The target is a Cyanovirin-N domain-containing protein from Hypholoma sublateritium, possibly just one domain of it: MQLTTTFIAVFATAFAAFRGAEAQGFGVTCTNPVLSGSILTATCGNGHGGQTNSALDLNACVGLSGGNLVCQSNGDFLAHGCTGCSLIDVVISCDCPGFTFITLDECVTNDFGLLTCS

The starting binder is a minibinder of 86 residues: NLEEEKEEVKEKLIKLINQYLKMMEKRGADFTDESMKEKLFKVLVKMIEMVAEKKFDNKEIREELIEELEEIIKEKIEEFEKKQQQ

The predicted pose of the binder on its target:
Amino acid sequence: MQLTTTFIAVFATAFAAFRGAEAQGFGVTCTNPVLSGSILTATCGNGHGGQTNSALDLNACVGLSGGNLVCQSNGDFLAHGCTGCSLIDVVISCDCPGFTFITLDECVTNDFGLLTCS
Amino acid sequence: NLEEEKEEVKEKLIKLINQYLKMMEKRGADFTDESMKEKLFKVLVKMIEMVAEKKFDNKEIREELIEELEEIIKEKIEEFEKKQQQ
């Protein structure tokens, strides 16, 4: 009984950790995200017990498709007419020209203390 | 018209609420924890308030939208709590 329960728990934990690692965005290990223009800054754990202050230009990670914010390499969302952008937690919202939003955890990850496009 | 615009914004904000809660569940948020539920409620209400203030000058429309969405946020958080208890 104990051996069977232990194996099931270990297997489920490993499976959950694998899926969590693939789905993790920067919001899991970064704090104090701030948006200034297109620049996202945050304090991110570096994987070694320390923290790094990092900055990323979201034009490198975010674009516009059909009037909606999307994750897009060099998407250049501000050049496509997005204005009035605000950040609350990991959610950016803009007028592009219609109201649109995206959770930046989809587009931005923490690479050992550095904000990086996913 | 103003009521039609309110309903369009409301629909988009309901999608935001669902997407945010799904993301937090995926990140391991404990929806049975009262402190976590309160935090999620406050974050989502702040998002709703910011959008309502930006999009509508009419105070009655803003208050109506916020009140309606606050109720939906409570219902959705409760739905996620029940799902985690199964």
């Amino acid at each position: 009984m104990q051996l069977t329960t232990t194996f099931i728990a270990v297997f489920a934990t490993a499976f959950a950790a694998f899926r969590g690692a693939e789905a993790q965005g920067f919001g899991v290990t970064c704090t104090n995200p701030v948006l200034s223009g297109s620049i996202l800054t945050a304090t991110c754990g570096n994987g070694h017990g320390g923290q790094t202050n990092s900055a990323l230009d979201l034009n490198a990670c975010v674009g516009l498709s059909g009037g909606n914010l999307v994750c897009q390499s060099n998407g250049d969302f501000l050049a496509h007419g997005c204005t009035g952008c605000s950040l609350i937690d990991v959610v950016i919202s803009c007028d592009c020209p219609g109201f649109t939003f995206i959770t930046l955890d989809e587009c931005v990850t923490n690479d050992f203390g550095l904000l990086t496009c996913s | 018209n103003l009521e039609e615009e309110k309903e369009e914004v409301k629909e988009k904000l309901i999608k935001l609420i669902n997407q945010y809660l799904k993301m937090m569940e995926k990140r391991g948020a404990d929806f049975t924890d009262e402190s976590m539920k309160e935090k999620l409620f406050k974050v989502l209400v702040k998002m709703i308030e910011m959008v309502a203030e930006k999009k509508f000058d009419n105070k009655e429309i803003r208050e109506e939208l916020i009140e309606e969405l606050e109720e939906i946020i409570k219902e959705k958080i409760e739905e996620f709590e029940k799902k985690q208890q199964q």

The site lies mostly on target strands and neighbouring loops, where hydrophobic Ile88, Val91, Phe99 and Phe101 are accompanied by acidic Asp89, Asp95 and Asp105. The binder covers it with two helices. Helix 1 runs from target Phe99 past Phe101 to Asp89 and Asp105, while helix 2 crosses target Ile88 and reaches Asp95.

All structures and binding outcomes here are computed, not measured. Each trial is compared with the parent, the best design so far, and edits always refer to binder positions.

## Trial 1: K12R/R27W

Should K12R/R27W be adopted, the target is predicted to be held far more weakly. On helix 1, binder Lys12 lies against target Phe99 and hydrogen-bonds to its backbone, while binder Arg27 meets target Gly27 and Val28 and forms a salt bridge with Asp105. Tryptophan cannot supply that charge, but the variant has no reliable placement and neither edit can be singled out. The parent stays.

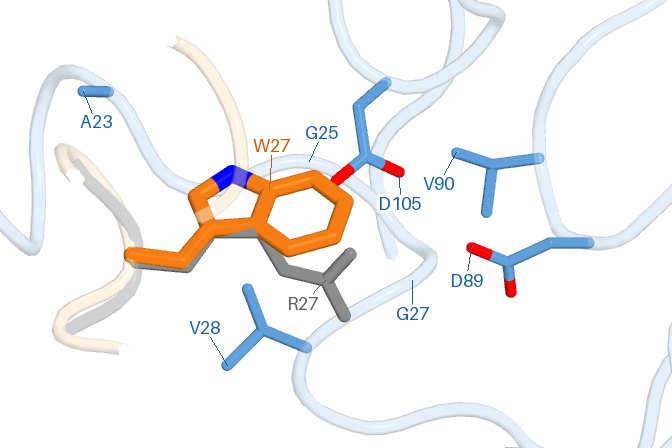
R27W laid onto the parent's pose near target Gly27, Val28 and Asp105, with the old side chain gray, the new one orange and target residues blue. The close-ups each come from a single predicted structure, whose polar contacts are dashed; the text goes by what most predictions agree on, which may be fewer bonds.

## Trial 2: Y20V

Provided Y20V is present, the binder's hold is expected to loosen. Binder Tyr20, on helix 1, rests against target Asp89 and Val91 and hydrogen-bonds to Asp89. With valine, the binding arrangement becomes uncertain. A short, branched side chain probably cannot fill the space the ring occupies, and the edit is dropped.

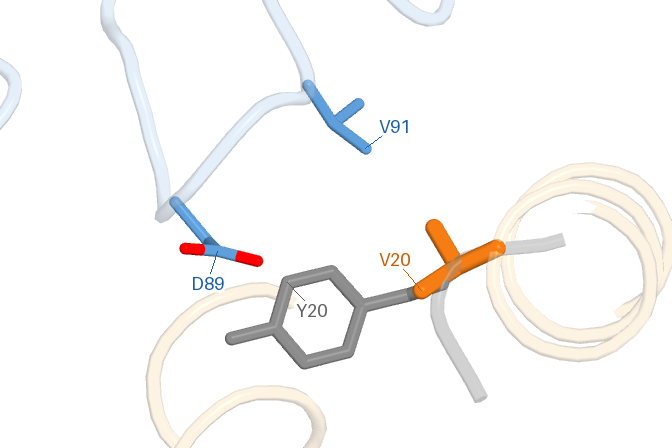
Y20V beside target Asp89 and Val91.

## Trial 3: Y20V/V43E

When Y20V/V43E is introduced, predicted binding declines sharply. Besides removing the tyrosine, this puts an acid on helix 2, where binder Val43 grazes target Ile88 and Asp89. The loss exceeds that of Y20V alone, suggesting that glutamate adds a cost in this setting, though the modelled complex is too uncertain to show how. Neither edit is kept.

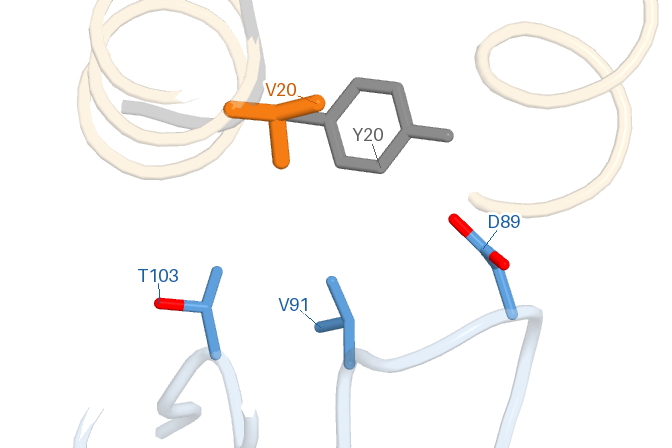
Y20V laid onto the parent's pose near target Asp89, Val91 and Thr103.

## Trial 4: K26R

Upon K26R, the complex is predicted to form about as readily. Binder Lys26, on helix 1, only brushes target Ala23, and arginine finds no lasting partner. Exchanging positive side chains at this fringe seems to matter little, so the parent stays.

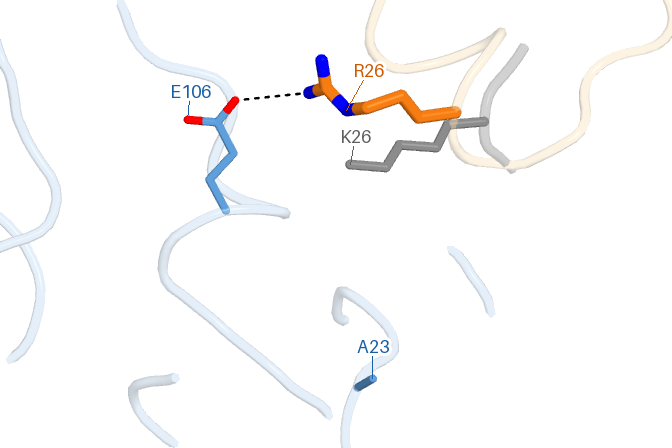
K26R near target Ala23 and Glu106.

## Trial 5: Y20A/K54Y

Y20A/K54Y greatly weakens predicted binding. Alanine removes the ring that meets target Asp89 and Val91. On helix 2, binder Lys54 hydrogen-bonds to the backbone of target Gly84 and pairs with Asp95, using a charge that tyrosine lacks. The variant cannot be placed with confidence, the two effects cannot be separated, and both edits are dropped.

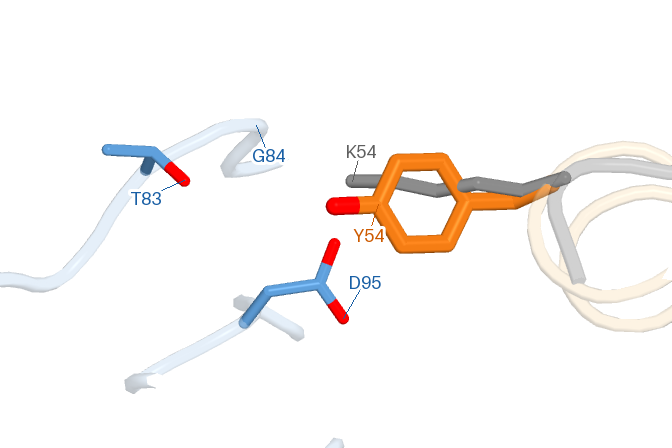
K54Y laid onto the parent's pose near target Thr83, Gly84 and Asp95.

## Trial 6: M24K

Should M24K be adopted, the target is expected to be held more tightly. Binder Met24, on helix 1, has no stable contact, whereas lysine forms a salt bridge with target Asp89. Elsewhere, binder Met23 eases off target Val90 and Asp105, and binder Arg27 loses its hydrogen bond to the backbone of target Gly27. The new charge pair apparently outweighs these losses, and M24K joins the parent.

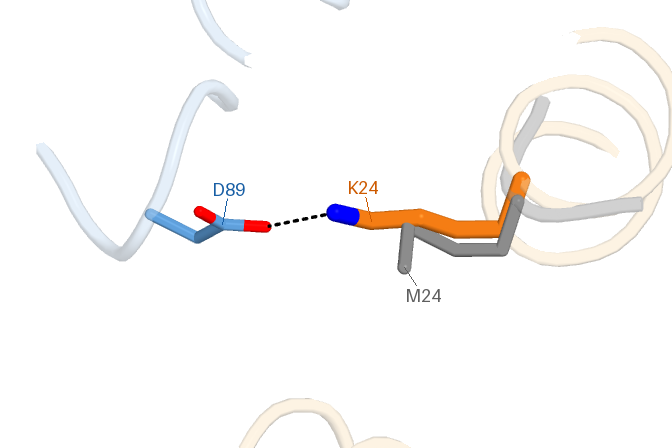
M24K beside target Asp89.

## Trial 7: V43R

Provided V43R is present, the binder's hold is predicted to loosen. Binder Val43 only skims target Ile88 and Asp89, while arginine lies against Asp89 and forms a salt bridge with it. These contacts do not explain the decline, although binder Lys24 already pairs with that acid and another cation may have little to add. The edit is dropped.

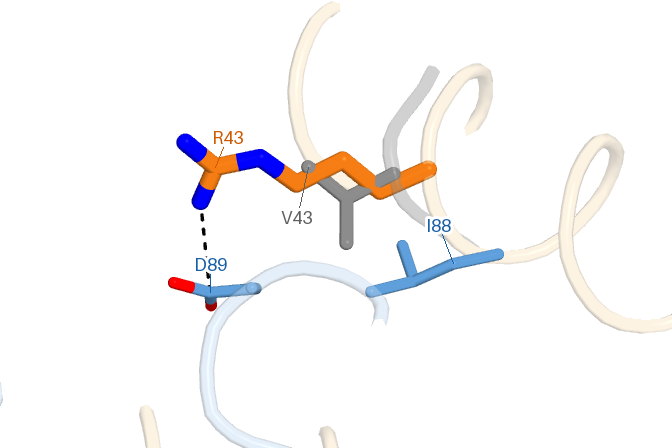
V43R beside target Ile88 and Asp89.

## Trial 8: K46N/M47H

When K46N/M47H enters the parent, computed binding declines steeply. Binder Lys46 and Met47, on helix 2, both rest on target Ile88, and Met47 also reaches target Val91. Replacing both long, flexible side chains at once may leave this hydrophobic patch poorly covered, but no dependable arrangement emerges to confirm it. The parent stays.

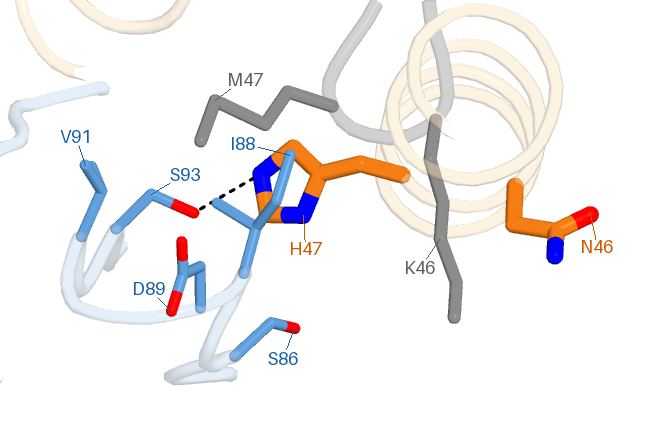
K46N/M47H near target Ser86, Ile88, Val91 and Ser93.

## Trial 9: A29V/V43E

Upon A29V/V43E, the complex is predicted to form far less readily. Binder Ala29 sits in a loop without a persistent target contact, and binder Val43 lies at the edge of target Ile88 and Asp89. Valine might strain the loop, or glutamate might suit this parent poorly. With the variant's position unresolved, the cause stays open, and neither edit is kept.

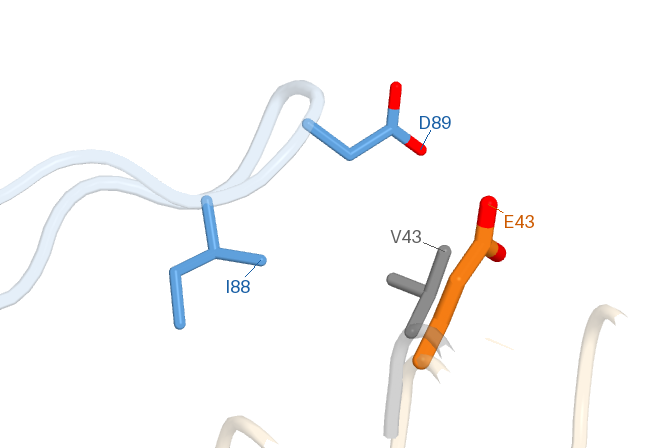
V43E near target Ile88 and Asp89.

## Trial 10: Y20V/K54Y

Y20V/K54Y strongly weakens modelled binding. The binder gives up both the ring that covers target Asp89 and the charge facing target Asp95, and it finds no convincing placement. Y20V was unfavourable alone in the starting design, so it is a likely contributor, while the share of K54Y is unknown. The parent stays.

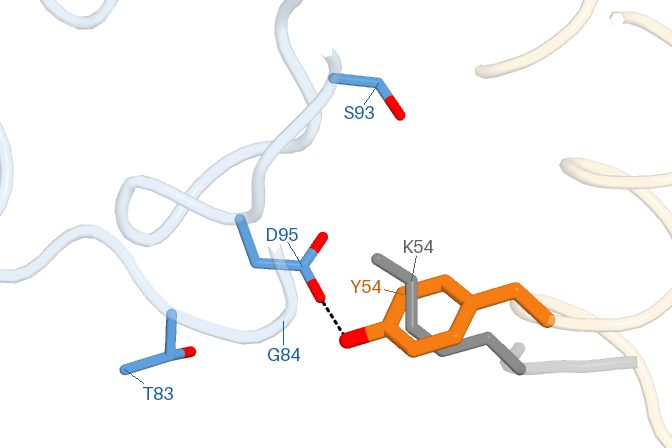
K54Y near target Thr83, Gly84, Ser93 and Asp95.

## Trial 11: L16F/M23I

Should L16F/M23I be adopted, the target is predicted to be held far more weakly. On helix 1, binder Leu16 sits against target Phe101, and binder Met23 lightly touches target Val90, Thr103 and Asp105. Both replacements remain hydrophobic, so shape is the likelier problem, whether the larger ring or the branch beside the backbone. No trustworthy structure distinguishes these, and both edits are dropped.

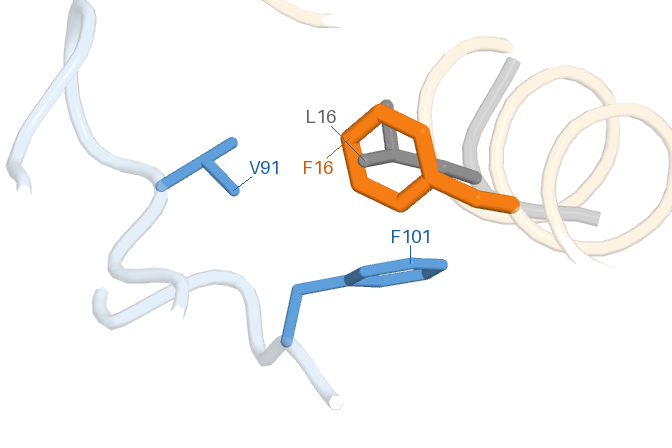
L16F near target Val91 and Phe101.

## Trial 12: K26R

Provided K26R is present, now alongside binder Lys24, the predicted hold stays about the same. Binder Lys26 has no regular partner, whereas arginine forms salt bridges with target Glu22 and Glu106. Such peripheral pairs may barely repay the cost of displacing water and ordering flexible side chains. The edit is not kept.

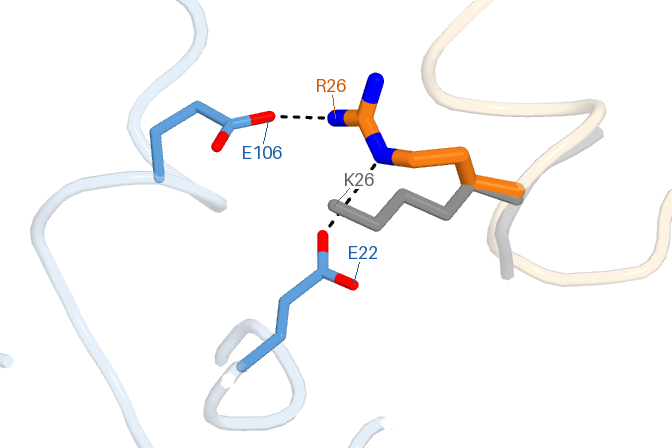
K26R beside target Glu22 and Glu106.

## Trial 13: L13V/R27D

When L13V/R27D is introduced, predicted binding declines. On helix 1, binder Leu13 leans on target Phe99, which the shorter valine scarcely reaches. Binder Asp27 still meets target Val28, but replaces the salt bridge to target Asp105 with a nearby like charge. Binder Gln19 also loses contact with target Phe101. Poorer packing and repulsion could both contribute, and the parent stays.

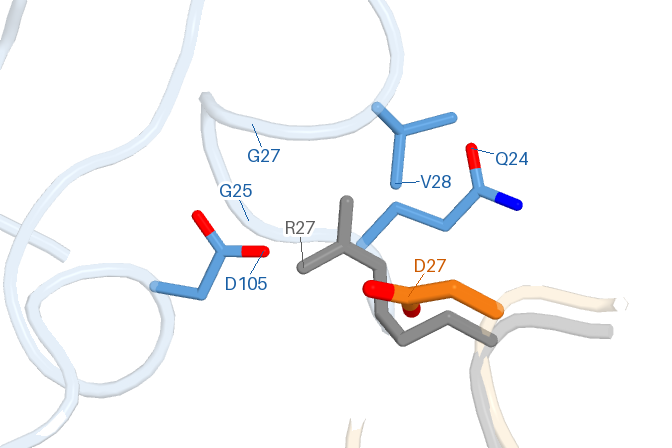
R27D near target Gly27, Val28 and Asp105.

## Trial 14: Q19V

Upon Q19V, the complex is expected to form more readily. Binder position 19, on helix 1, lies against target Phe101 both before and after. The partner is unchanged, so the gain plausibly comes from chemistry: a compact hydrocarbon may suit an aromatic surface better than a flexible, polar amide. Q19V is carried forward.

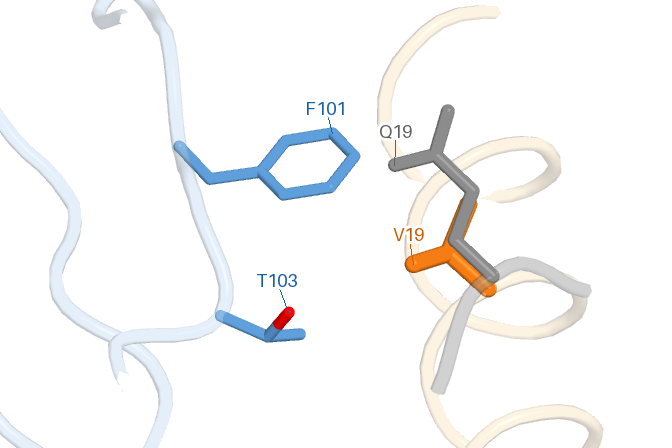
Q19V near target Phe101 and Thr103.

## Trial 15: M47H/K55L

M47H/K55L improves predicted binding. On helix 2, binder Met47 touches target Ile88 and Val91, while histidine lies along Ser86, Leu87 and Ile88. Binder Lys55 forms a salt bridge with target Asp95, while leucine rests against Asp95 and Phe99, perhaps extending the hydrophobic cover.

The whole binder also shifts. Its Lys15 now meets target Phe101, its Leu16 target Val91, and its Tyr20 target Ile88. In exchange, binder Tyr20 loses target Val91 and the hydrogen bond to Asp89, and binder Lys46 leaves target Ile88. Neither edit can take sole credit, and the contrast with trial 8 warns against judging M47H from one pairing. Both join the parent.

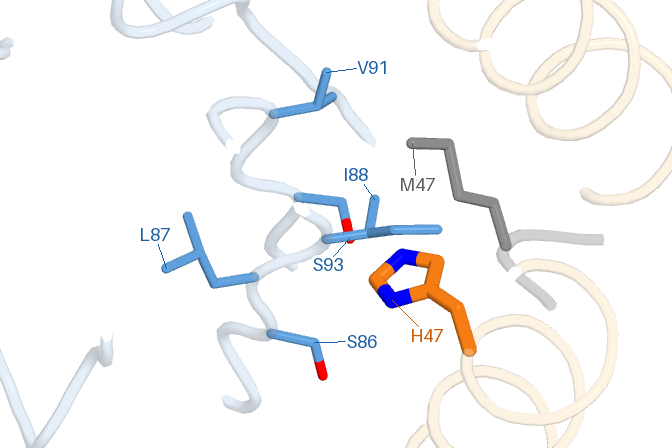
M47H near target Ser86, Leu87, Ile88, Val91 and Ser93.

## Trial 16: K26R

Should K26R be adopted in this shifted parent, the target is predicted to be held about equally tightly. Neither lysine nor arginine keeps a contact from binder position 26, consistent with its lying outside the working interface. Lysine stays.

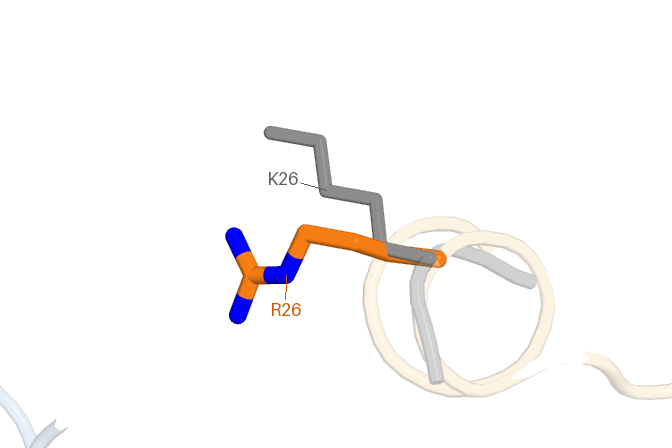
K26R, with no target residue close enough to be drawn.

## Trial 17: Y20M

Provided Y20M is present, the binder's hold is expected to loosen greatly. Methionine keeps tyrosine's contacts with target Ile88 and Asp89 and adds Val91, while binder Arg27 comes away from target Gly27. These changes hardly explain so large a loss. Since the parent's Tyr20 already lacks its hydrogen bond, the broad, rigid ring may be what matters. Tyrosine stays.

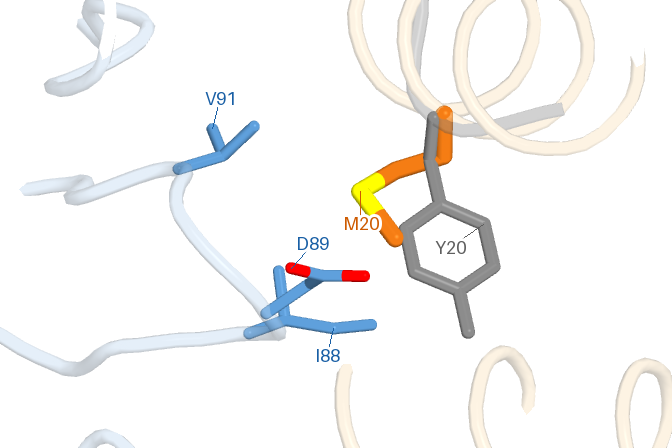
Y20M beside target Ile88, Asp89 and Val91.

## Trial 18: K15Y

When K15Y is introduced, computed binding declines sharply. On helix 1, tyrosine meets target Phe101 as lysine does. Farther away, binder His47 gains a hydrogen bond to target Ser93, but target Asp89 loses its packing with binder Met23 and its salt bridge with binder Arg27. The bulkier ring may nudge the helix and disturb its far end. The edit is dropped.

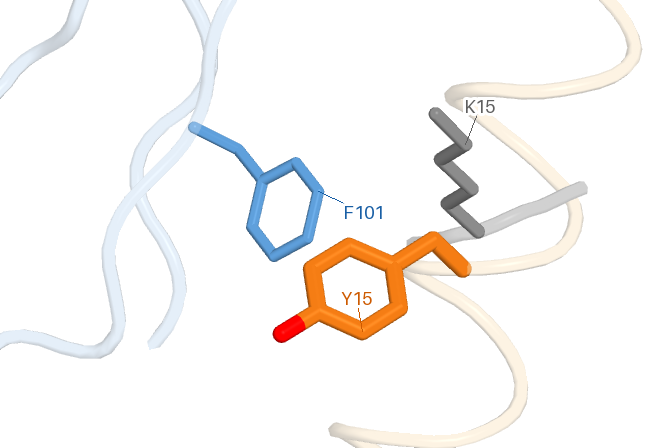
K15Y beside target Phe101.

## Trial 19: V43E/K54Y

Upon V43E/K54Y, the complex is predicted to form more readily. In this parent, binder Lys54 touches target Gly84 and hydrogen-bonds to Ser86 and the Cys85 backbone. Tyrosine instead spreads over target Thr83, Gly84 and Asp95 and hydrogen-bonds to Thr83. Binder Val43 rests on target Ile88, which glutamate only grazes, and binder His47 gains a hydrogen bond to target Ser93.

The contacts suggest a role for the new ring, but neither edit is isolated. Both appeared in earlier losing pairs, with other companions and before the binder shifted. Here both are kept.

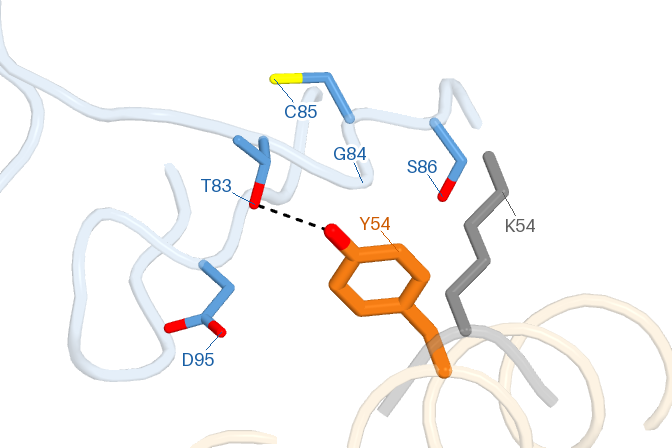
K54Y near target Thr83, Gly84, Cys85, Ser86 and Asp95.

## The resulting design

The best design comes from trial 19, carries Q19V/M24K/V43E/M47H/K54Y/K55L, and is predicted to bind far better than the start, with a confidently modelled interface.

Its sequence is: NLEEEKEEVKEKLIKLINVYLKMKEKRGADFTDESMKEKLFKELVKHIEMVAEYLFDNKEIREELIEELEEIIKEKIEEFEKKQQQ

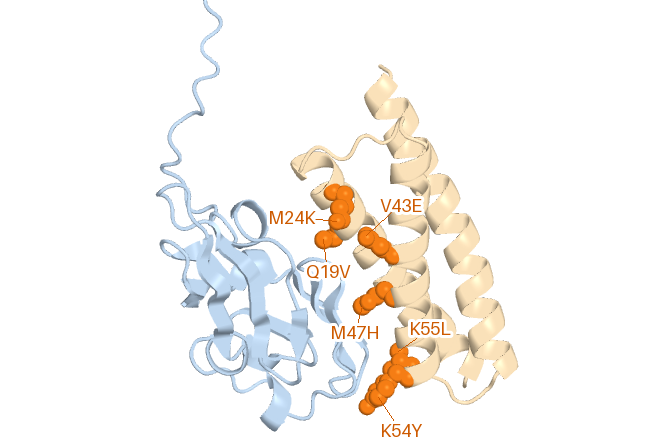
The whole final complex, with the target pale blue, the binder pale orange and side chains that differ from the start as orange spheres.

## What this target wants

The predictions favour nonpolar cover for the target's two phenylalanines. Binder Leu13, Val51 and Leu55 gather around target Phe99, with binder Lys12 hydrogen-bonding to its backbone, while binder Lys15, Leu16 and Val19 meet target Phe101. Around target Ile88 and Asp89, they favour a tyrosine ring at binder position 20 and positive charge at 24, supported by binder Arg27. Along helix 2, the preferred combination sets binder Leu44 and His47 against target Ile88, with polar rings at binder positions 47 and 54 hydrogen-bonding to target Ser93 and Thr83 respectively.

The predictions argue against replacing binder Tyr20 with an aliphatic residue, and against tyrosine at binder position 15 or arginine at 43. Paired edits suggest, less firmly, avoiding loss of positive charge at binder position 27, a shorter side chain at 13, or reshaping 16 and 23 together. An added salt bridge is not enough by itself: it improves predicted binding from binder position 24, changes little from 26, and accompanies a decline from 43.